# A nanobody against a DUF4440 protein from Granulicella aggregans

The target was a DUF4440 domain-containing protein from the bacterium Granulicella aggregans, or possibly one domain of it. The site centred on an acidic helix, with further helical and loop residues alongside.

Target sequence: MATHAYDFQPSAAFIEPIRRSELSDHLLDLETMLFDPSVRRDINTVADLLTDDFREFGSSGRVYTKLDILAELSTEQPAMITLSDFTCDLVSPTVALVTYKSFATLDSRSGSQALRSSLWVLKPGDTRYGIGPREGTWQMQFHQGTRI

Starting nanobody (VHH) sequence: QVQLVESGGGLVQAGGSLRLSCAASGRTFIIIIMGWFRQAPGKEREFVAAIRLRNGKTYYADSVKGRFTISRDNAKNTVYLQMNSLKPEDTAVYYCAANENGIGAFVEAEYYDYWGQGTQVTVSS

Predicted starting complex, target first:
Amino acid sequence: MATHAYDFQPSAAFIEPIRRSELSDHLLDLETMLFDPSVRRDINTVADLLTDDFREFGSSGRVYTKLDILAELSTEQPAMITLSDFTCDLVSPTVALVTYKSFATLDSRSGSQALRSSLWVLKPGDTRYGIGPREGTWQMQFHQGTRI
Amino acid sequence: QVQLVESGGGLVQAGGSLRLSCAASGRTFIIIIMGWFRQAPGKEREFVAAIRLRNGKTYYADSVKGRFTISRDNAKNTVYLQMNSLKPEDTAVYYCAANENGIGAFVEAEYYDYWGQGTQVTVSS
């Protein structure tokens, strides 16, 4: 008789490192897209990446809502932004915390750095098709920048 | 929103090589994964290879590992499939595919939302 002391069931912790790596690559792609000037010119793409209740504490100390972000895209100055030190941690099966450093150049004479964090949440996929080869979509619920 | 156009197919002798190209146009910035599938007559569409565009990470079906190489040129919004050591069983219509979701079963055709029209590859013995 197999005893319950030897009957080990894999937990989410055994699966999480593999999924965390795939998720990390994906969320790095999405963070990079949100800084990409060509993406930011497409308001529908930016809107699809943010939850309806999205909030940001900007590196200048200003608080932005989703509506504020979308309304300001048409008049913003493009910036070249690069990311480094990216990390991704699943805090639950449907919530990820990412952190990284950004470097932004607004013109050839200046640059700024910020430490950044984001919370991403999983929006469930279309249940008409059940669980299949697709997961739902990840959206950013919160972003904070801290100038350094 | 995204259009995919394959090229480079043709007739080649066994042991030969071909390079397929897939050019993306439209809202290409939403694409995270691009891949290749193939379909021989009377068979289901099968996975060949895929690439994550921003970091170049690649995935291959076991049947093509070591013979086929997927690559990208992001400046041209194009991916390539270099096919070496071709065999008659590689004969198929090759389809380019793309998706904006970078998580999931990349080997499943249902994962991909955007498809090309296909290009014929014929390997003669």

Residues are numbered sequentially along each chain, without an antibody numbering scheme. All structures and changes in binding came from a computational model, and none was measured.

At the start, the binder's CDR1 lay against the target's D29, M33, V39, D42 and T45. CDR2 offered basic side chains to the target's D25, D29 and D36, and CDR3 met the target's L23 and H26. A script chose the substitutions, and each variant was built on and compared with the incumbent, the best design up to that point.

## CDR3 and CDR1 at the helical face

Predicted affinity for the target improved after E100W in CDR3. The glutamate had only grazed the target's H26, whereas the tryptophan packed against the target's M33, D48 and L49. Meanwhile the binder's R54 gave up its salt bridge to the target's D36, pairing with D25 and D29 and resting on L28 instead. The substitution probably helped by covering methionine and leucine with a broad ring while removing a negative charge from beside an acidic surface. This variant became the incumbent.

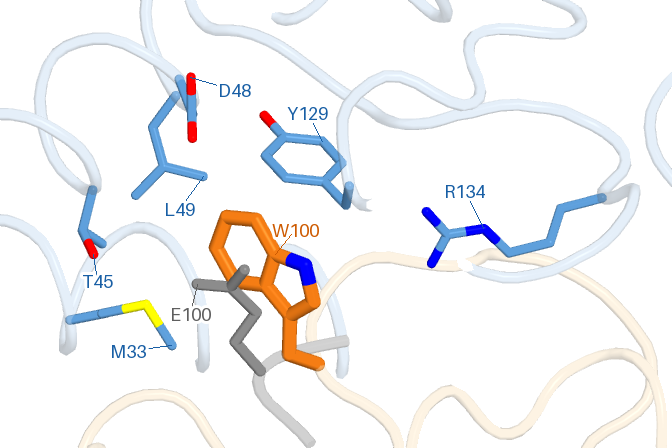
E100W, with the old side chain in gray, the new one in orange and target residues, including M33, D48 and L49, in blue. Each close-up shows one of several predicted models, with close polar atoms joined by dashes; the description keeps to bonds found in a majority of the models.

Under G102F, also in CDR3, the modelled interface became neither stronger nor weaker. The glycine had brushed the target's H26, R134 and G136. The phenylalanine lay on the target's E22, L23 and H26, and the binder's I103 reached the target's G136. However, the binder's W100 lost the target's M33, and the binder's N101 lost the target's H26 and L30. New packing seemed to have been paid for with old contacts, and the incumbent stayed.

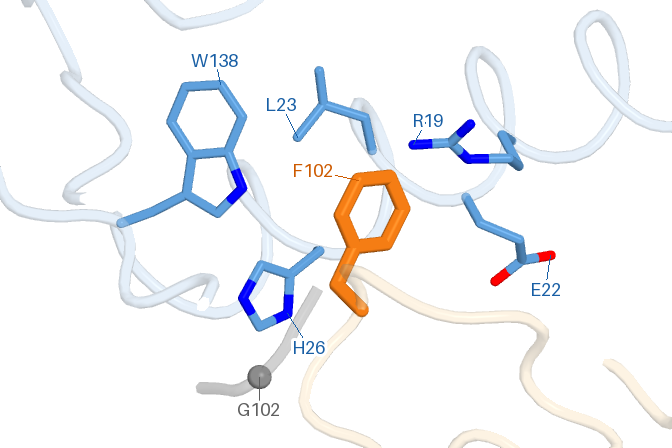
G102F near the target's E22, L23 and H26, with the old binder laid onto the new pose.

F29Y in CDR1 was predicted to strengthen binding. The tyrosine kept the phenylalanine's packing on the target's S38, V39 and D42 and added a hydrogen bond to D42. Tyrosine is phenylalanine with a hydroxyl, so the likely benefit was a polar bond gained without disturbing a ring that already fitted. The incumbent now carried E100W/F29Y.

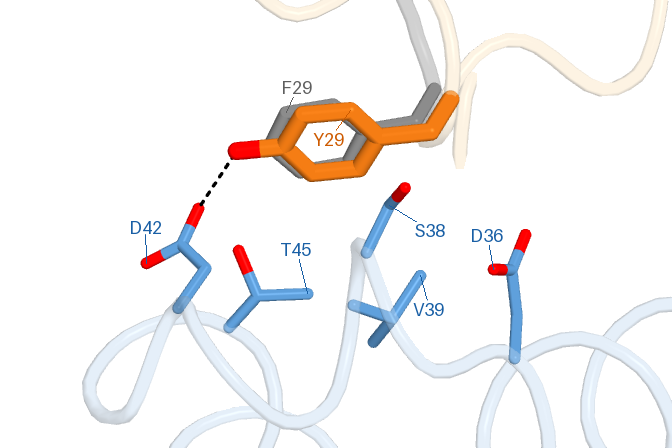
F29Y beside the target's S38, V39 and D42.

## Along the CDR3 loop

Computed affinity was essentially unchanged after F106Y. The phenylalanine had packed on the target's E22, and the tyrosine made only glancing contact with it. The same chemical change had just helped at binder position 29, but here the hydroxyl found no partner on the target. The substitution was not kept.

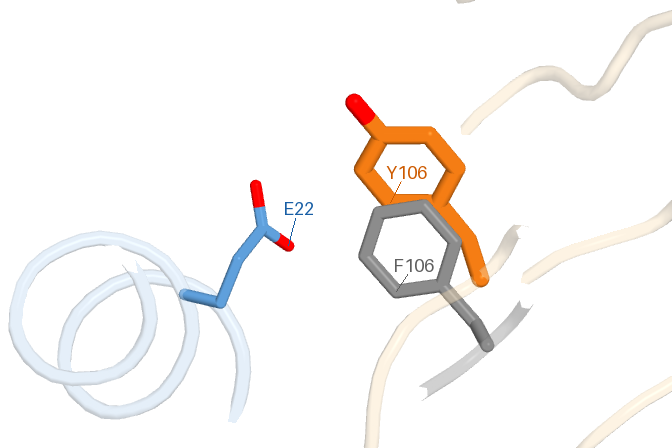
F106Y beside the target's E22.

With N101D, the predicted interface became weaker. The asparagine had hydrogen-bonded to the target's H26 and the backbone of W138, and packed on L30 and T137. The aspartate merely skimmed the target's H26, R134 and G136. The binder's R54 also swung back to the target's D36, leaving D25, L28 and D29. Aspartate is close to asparagine in shape, but its side chain cannot donate a hydrogen bond and its charge was probably unwelcome on this acidic face. The incumbent kept its asparagine.

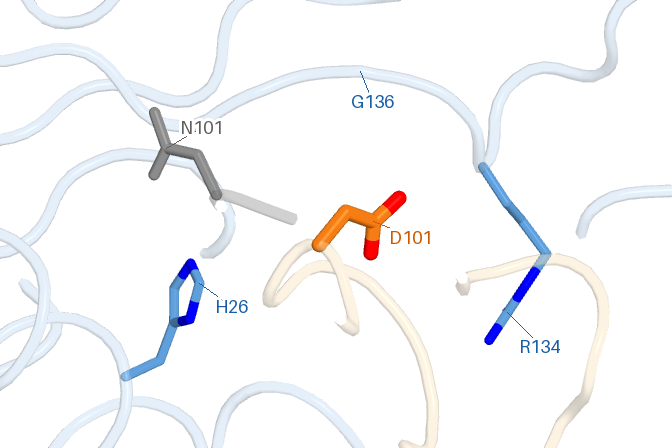
N101D near the target's H26, R134 and G136, with the old binder laid onto the new pose.

I103Q left predicted binding about where it was. The isoleucine had rested on the target's H26, E135 and W138. The glutamine rested on the target's I18, L122 and W138 and also hydrogen-bonded to W138, while the main-chain hydrogen bond to the target's G136 survived. A neutral polar side chain could apparently stand in for isoleucine, but with no net gain it was not adopted.

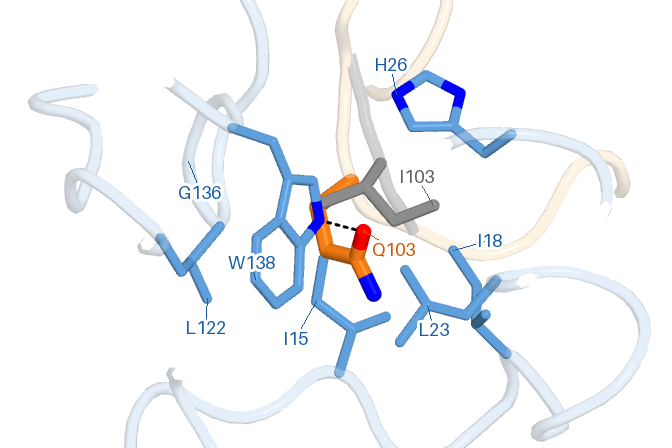
I103Q among the target's I18, H26, L122, G136 and W138.

Affinity after E108D was also computed to be about the same. Neither the glutamate nor the shorter aspartate had a lasting contact with the target, so keeping the charge and trimming the side chain presumably gave the interface little to respond to. The incumbent stood.

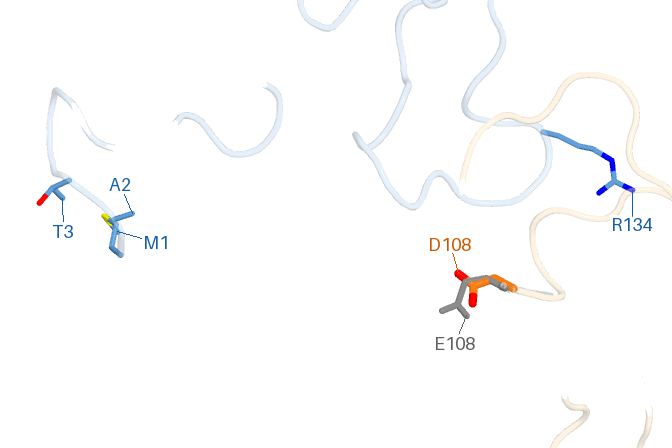
E108D, shown with the target's M1, A2, T3 and R134.

## The acidic surface and the loops around it

Under R52F/N101L, in CDR2 and CDR3 respectively, the predicted interface became far weaker. In the incumbent, R52 formed salt bridges with the target's E22 and D29 and packed on D25, while N101 bonded to the target's H26 and W138. The model could not place this variant reliably, so its new contacts could not be read. Both substitutions replaced hydrogen-bonding groups with hydrocarbon, a plausible cause, but the loss could not be assigned to either alone. The pair was discarded.

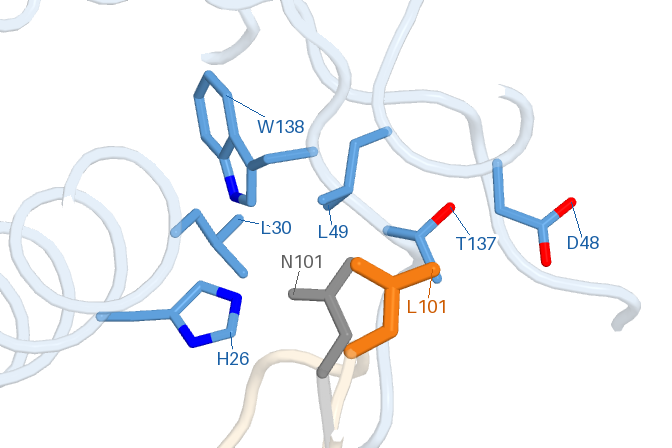
N101L from the R52F/N101L variant, with target residues including H26, L30, T137 and W138.

R27G in CDR1 weakened binding in the model. The arginine had made a salt bridge with the target's D42 and a hydrogen bond to T45, and glycine, having no side chain, held no persistent contact. This suggested that the arginine helped to anchor CDR1, and it was retained.

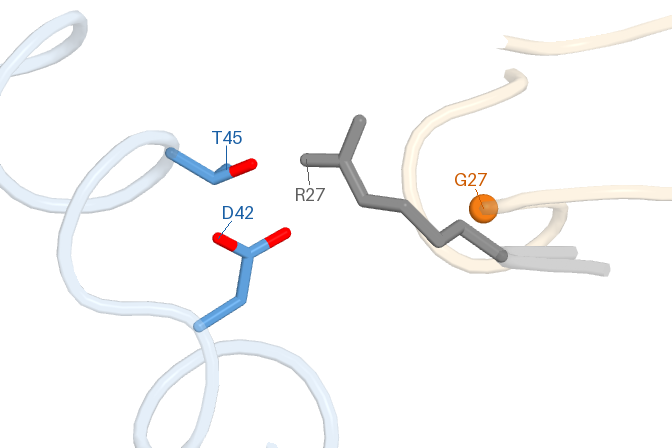
R27G beside the target's D42 and T45.

Predicted affinity hardly moved after V107P in CDR3. Neither valine nor proline engaged the target consistently. Proline restricts the backbone, but the loop seemed to accommodate that without benefit or harm, and the incumbent was unchanged.

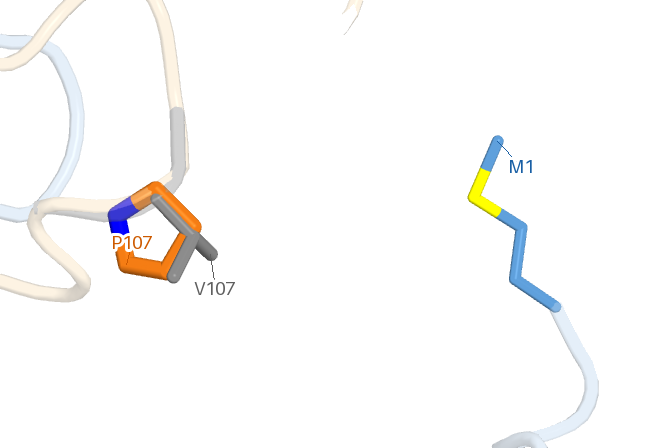
V107P, shown with the target's M1.

With R52Y/K57R in CDR2, the modelled interface became much weaker. The tyrosine only brushed the target's E22, in place of the arginine's salt bridges to E22 and D29. At binder position 57, lysine had paired with the target's E22 and D25, but arginine paired with D25 alone. The binder's Y59 also lost its hydrogen bond and packing with the target's E22, although the binder's N55 gained a hydrogen bond to the target's D25. The loop's hold on the target's E22 had largely gone, which probably mattered, but the share owed to each substitution was unknown. Neither was kept.

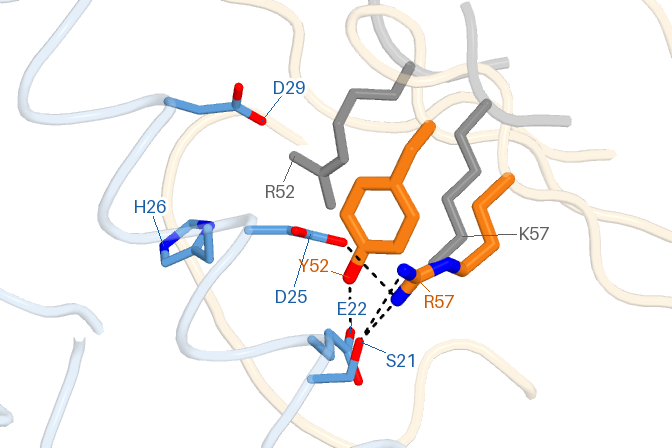
R52Y/K57R facing the target's E22, D25 and D29.

R27N/R52Y was predicted to weaken binding greatly. The asparagine hydrogen-bonded to the target's D42, but the salt bridge there and the bond to T45 were gone, and the tyrosine found no stable contact. The nanobody shifted, its K57 and Y59 losing their bonds to the target's E22 and its N101 leaving the target's L30. Removing positive charge from both CDR1 and CDR2 was the likely cause, though the effects could not be separated. The incumbent remained.

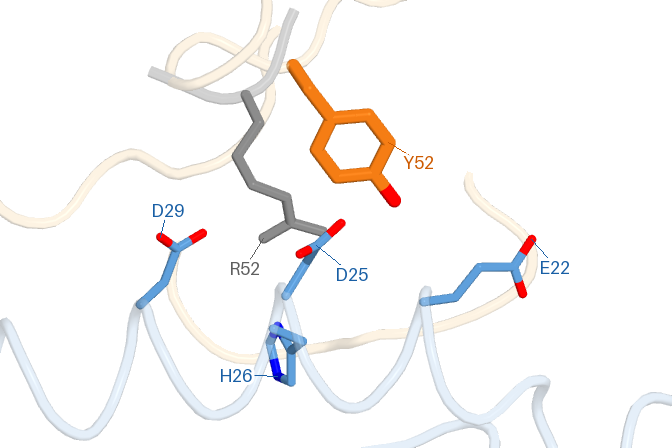
R52Y from the R27N/R52Y variant, with the target's E22, D25, H26 and D29.

Computed affinity fell after R54E in CDR2. The arginine had formed salt bridges with the target's D25 and D29 and packed on L28 and D29. The glutamate kept only the packing on D29. Reversing the charge probably turned attraction to these aspartates into repulsion, and the variant was dropped.

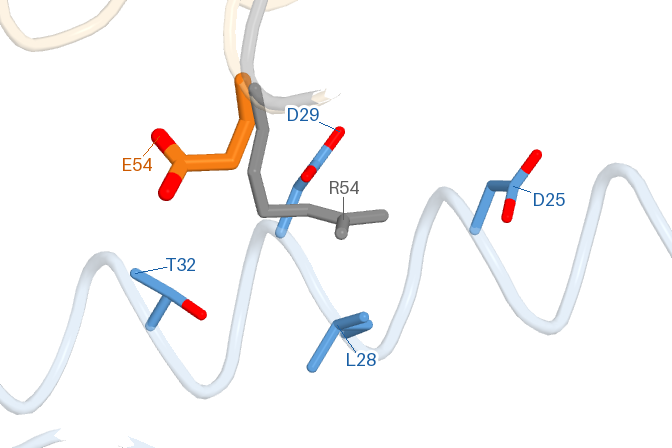
R54E near the target's D25, L28 and D29.

Under R27F, the predicted interface became far weaker. The ring scarcely reached the target's D42 and replaced neither the salt bridge to it nor the hydrogen bond to T45. Together with R27G, this suggested that the position needed arginine's charged, hydrogen-bonding tip, for which bulk was no substitute. The contacts did not explain why phenylalanine cost more than glycine. The arginine stayed.

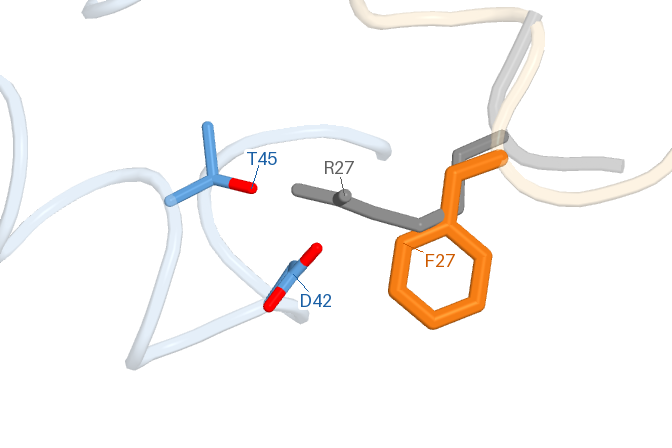
R27F beside the target's D42 and T45.

## The loop around the target's G136 and the neighbouring helix

G102F/E108N in CDR3 strengthened predicted binding. The glycine had lightly touched the target's H26 and G136, and the phenylalanine now packed on G136. Binder position 108 remained without a regular contact. The pose shifted, bringing the binder's I103 onto the target's I18 and letting the binder's Y111 and the backbone of its A105 hydrogen-bond to the target's E135. In exchange, the binder's N101 lost the target's H26, L30 and T137.

G102F alone had made no clear difference on an earlier incumbent, and E108N was never tried alone, so the credit belonged to the pair. Shedding a negative charge may have let CDR3 settle against the target's E135 with the ring in a new place. This variant became the incumbent, carrying E100W and F29Y forward.

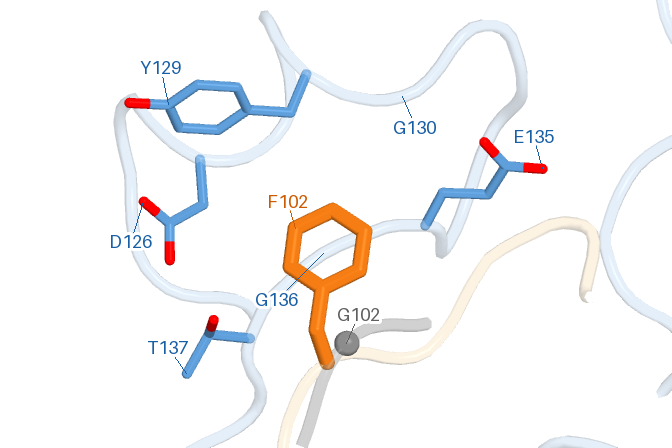
G102F from the G102F/E108N variant, with target residues including Y129, E135, G136 and T137.

Modelled affinity dropped after I103K. The isoleucine had been packing on the target's I18, L23 and H26, whereas the lysine lay along the target's E135 and T137. The main-chain bond to the target's G136 held, but the pose moved. The binder's A105 lost its bond to the target's E135, while the binder's N101 regained the target's T137 and W138. Since neutral glutamine had been tolerated earlier, the charge was probably what suited this partly hydrophobic patch poorly. The isoleucine was kept.

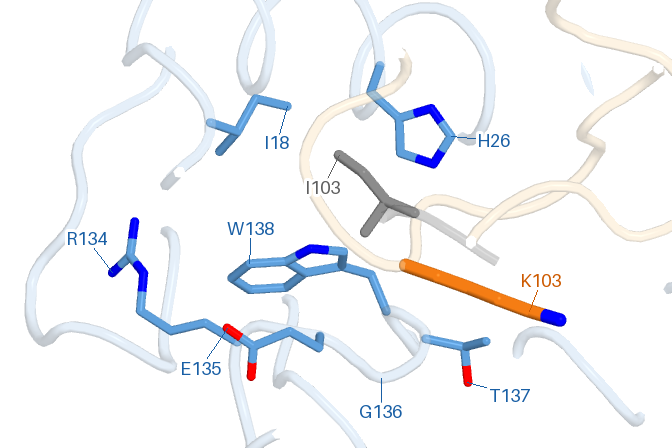
I103K with the target's I18, H26, E135, G136 and T137.

With R52S in CDR2, the computed interface became much weaker. The arginine had formed salt bridges with the target's E22 and D29 and packed on D25 and D29, while the short serine made no dependable contact. The binder's R54 also lost the target's D25 and L28, and the binder's Y59 lost its hydrogen bond to the target's E22. A new backbone hydrogen bond from the binder's N101 to the target's T137 did not compensate. This variant isolated position 52, and it suggested that the arginine both paired with acids and held its neighbours in place. That would also fit the large predicted losses in every paired variant that removed it. The incumbent stayed.

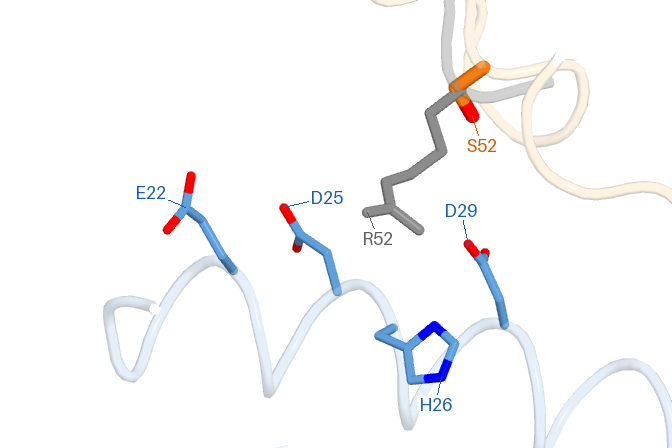
R52S facing the target's E22, D25, H26 and D29.

## The interface as a whole

The best design carried F29Y/E100W/G102F/E108N. It was predicted to bind far better than the starting nanobody, and the model placed its interface with confidence.

Final sequence: QVQLVESGGGLVQAGGSLRLSCAASGRTYIIIIMGWFRQAPGKEREFVAAIRLRNGKTYYADSVKGRFTISRDNAKNTVYLQMNSLKPEDTAVYYCAANWNFIGAFVNAEYYDYWGQGTQVTVSS

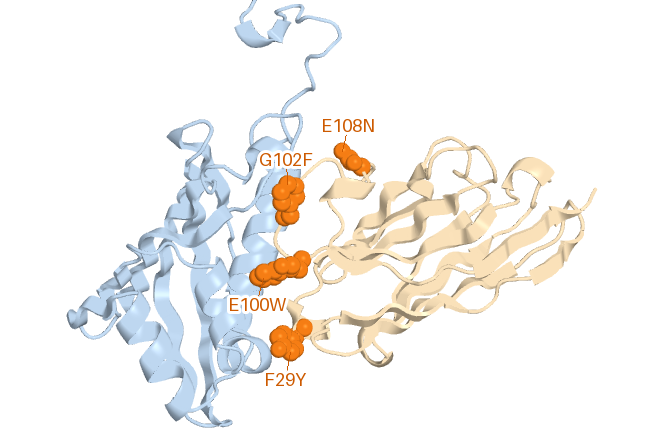
The final complex, with the target in pale blue, the binder in pale orange and side chains that differ from the start as orange spheres.

Above all, the predictions favored positive charge aimed at particular acids. In CDR2, that meant R52 against the target's E22 and D29, supported by R54 against the target's D25 and D29. The binder's K57 and Y59 joined this network, though neither was tested alone. In CDR1, they favored R27 against the target's D42 and T45.

They also favored aromatic rings with a surface to cover: the binder's W100 on the target's M33 and L49, and the binder's Y29 on the target's V39, with its hydroxyl bonded to D42. F102 helped only in company with N108, in a pose that brought CDR3 against the target's E135 and G136. Binder position 103 suited an uncharged side chain near the target's I18, while the single substitutions at 106, 107 and 108 made little difference.

The predictions argued against replacing the binder's R27 or R52 with small or aromatic residues, against acids at binder positions 54, 100 and 101, and against lysine at 103.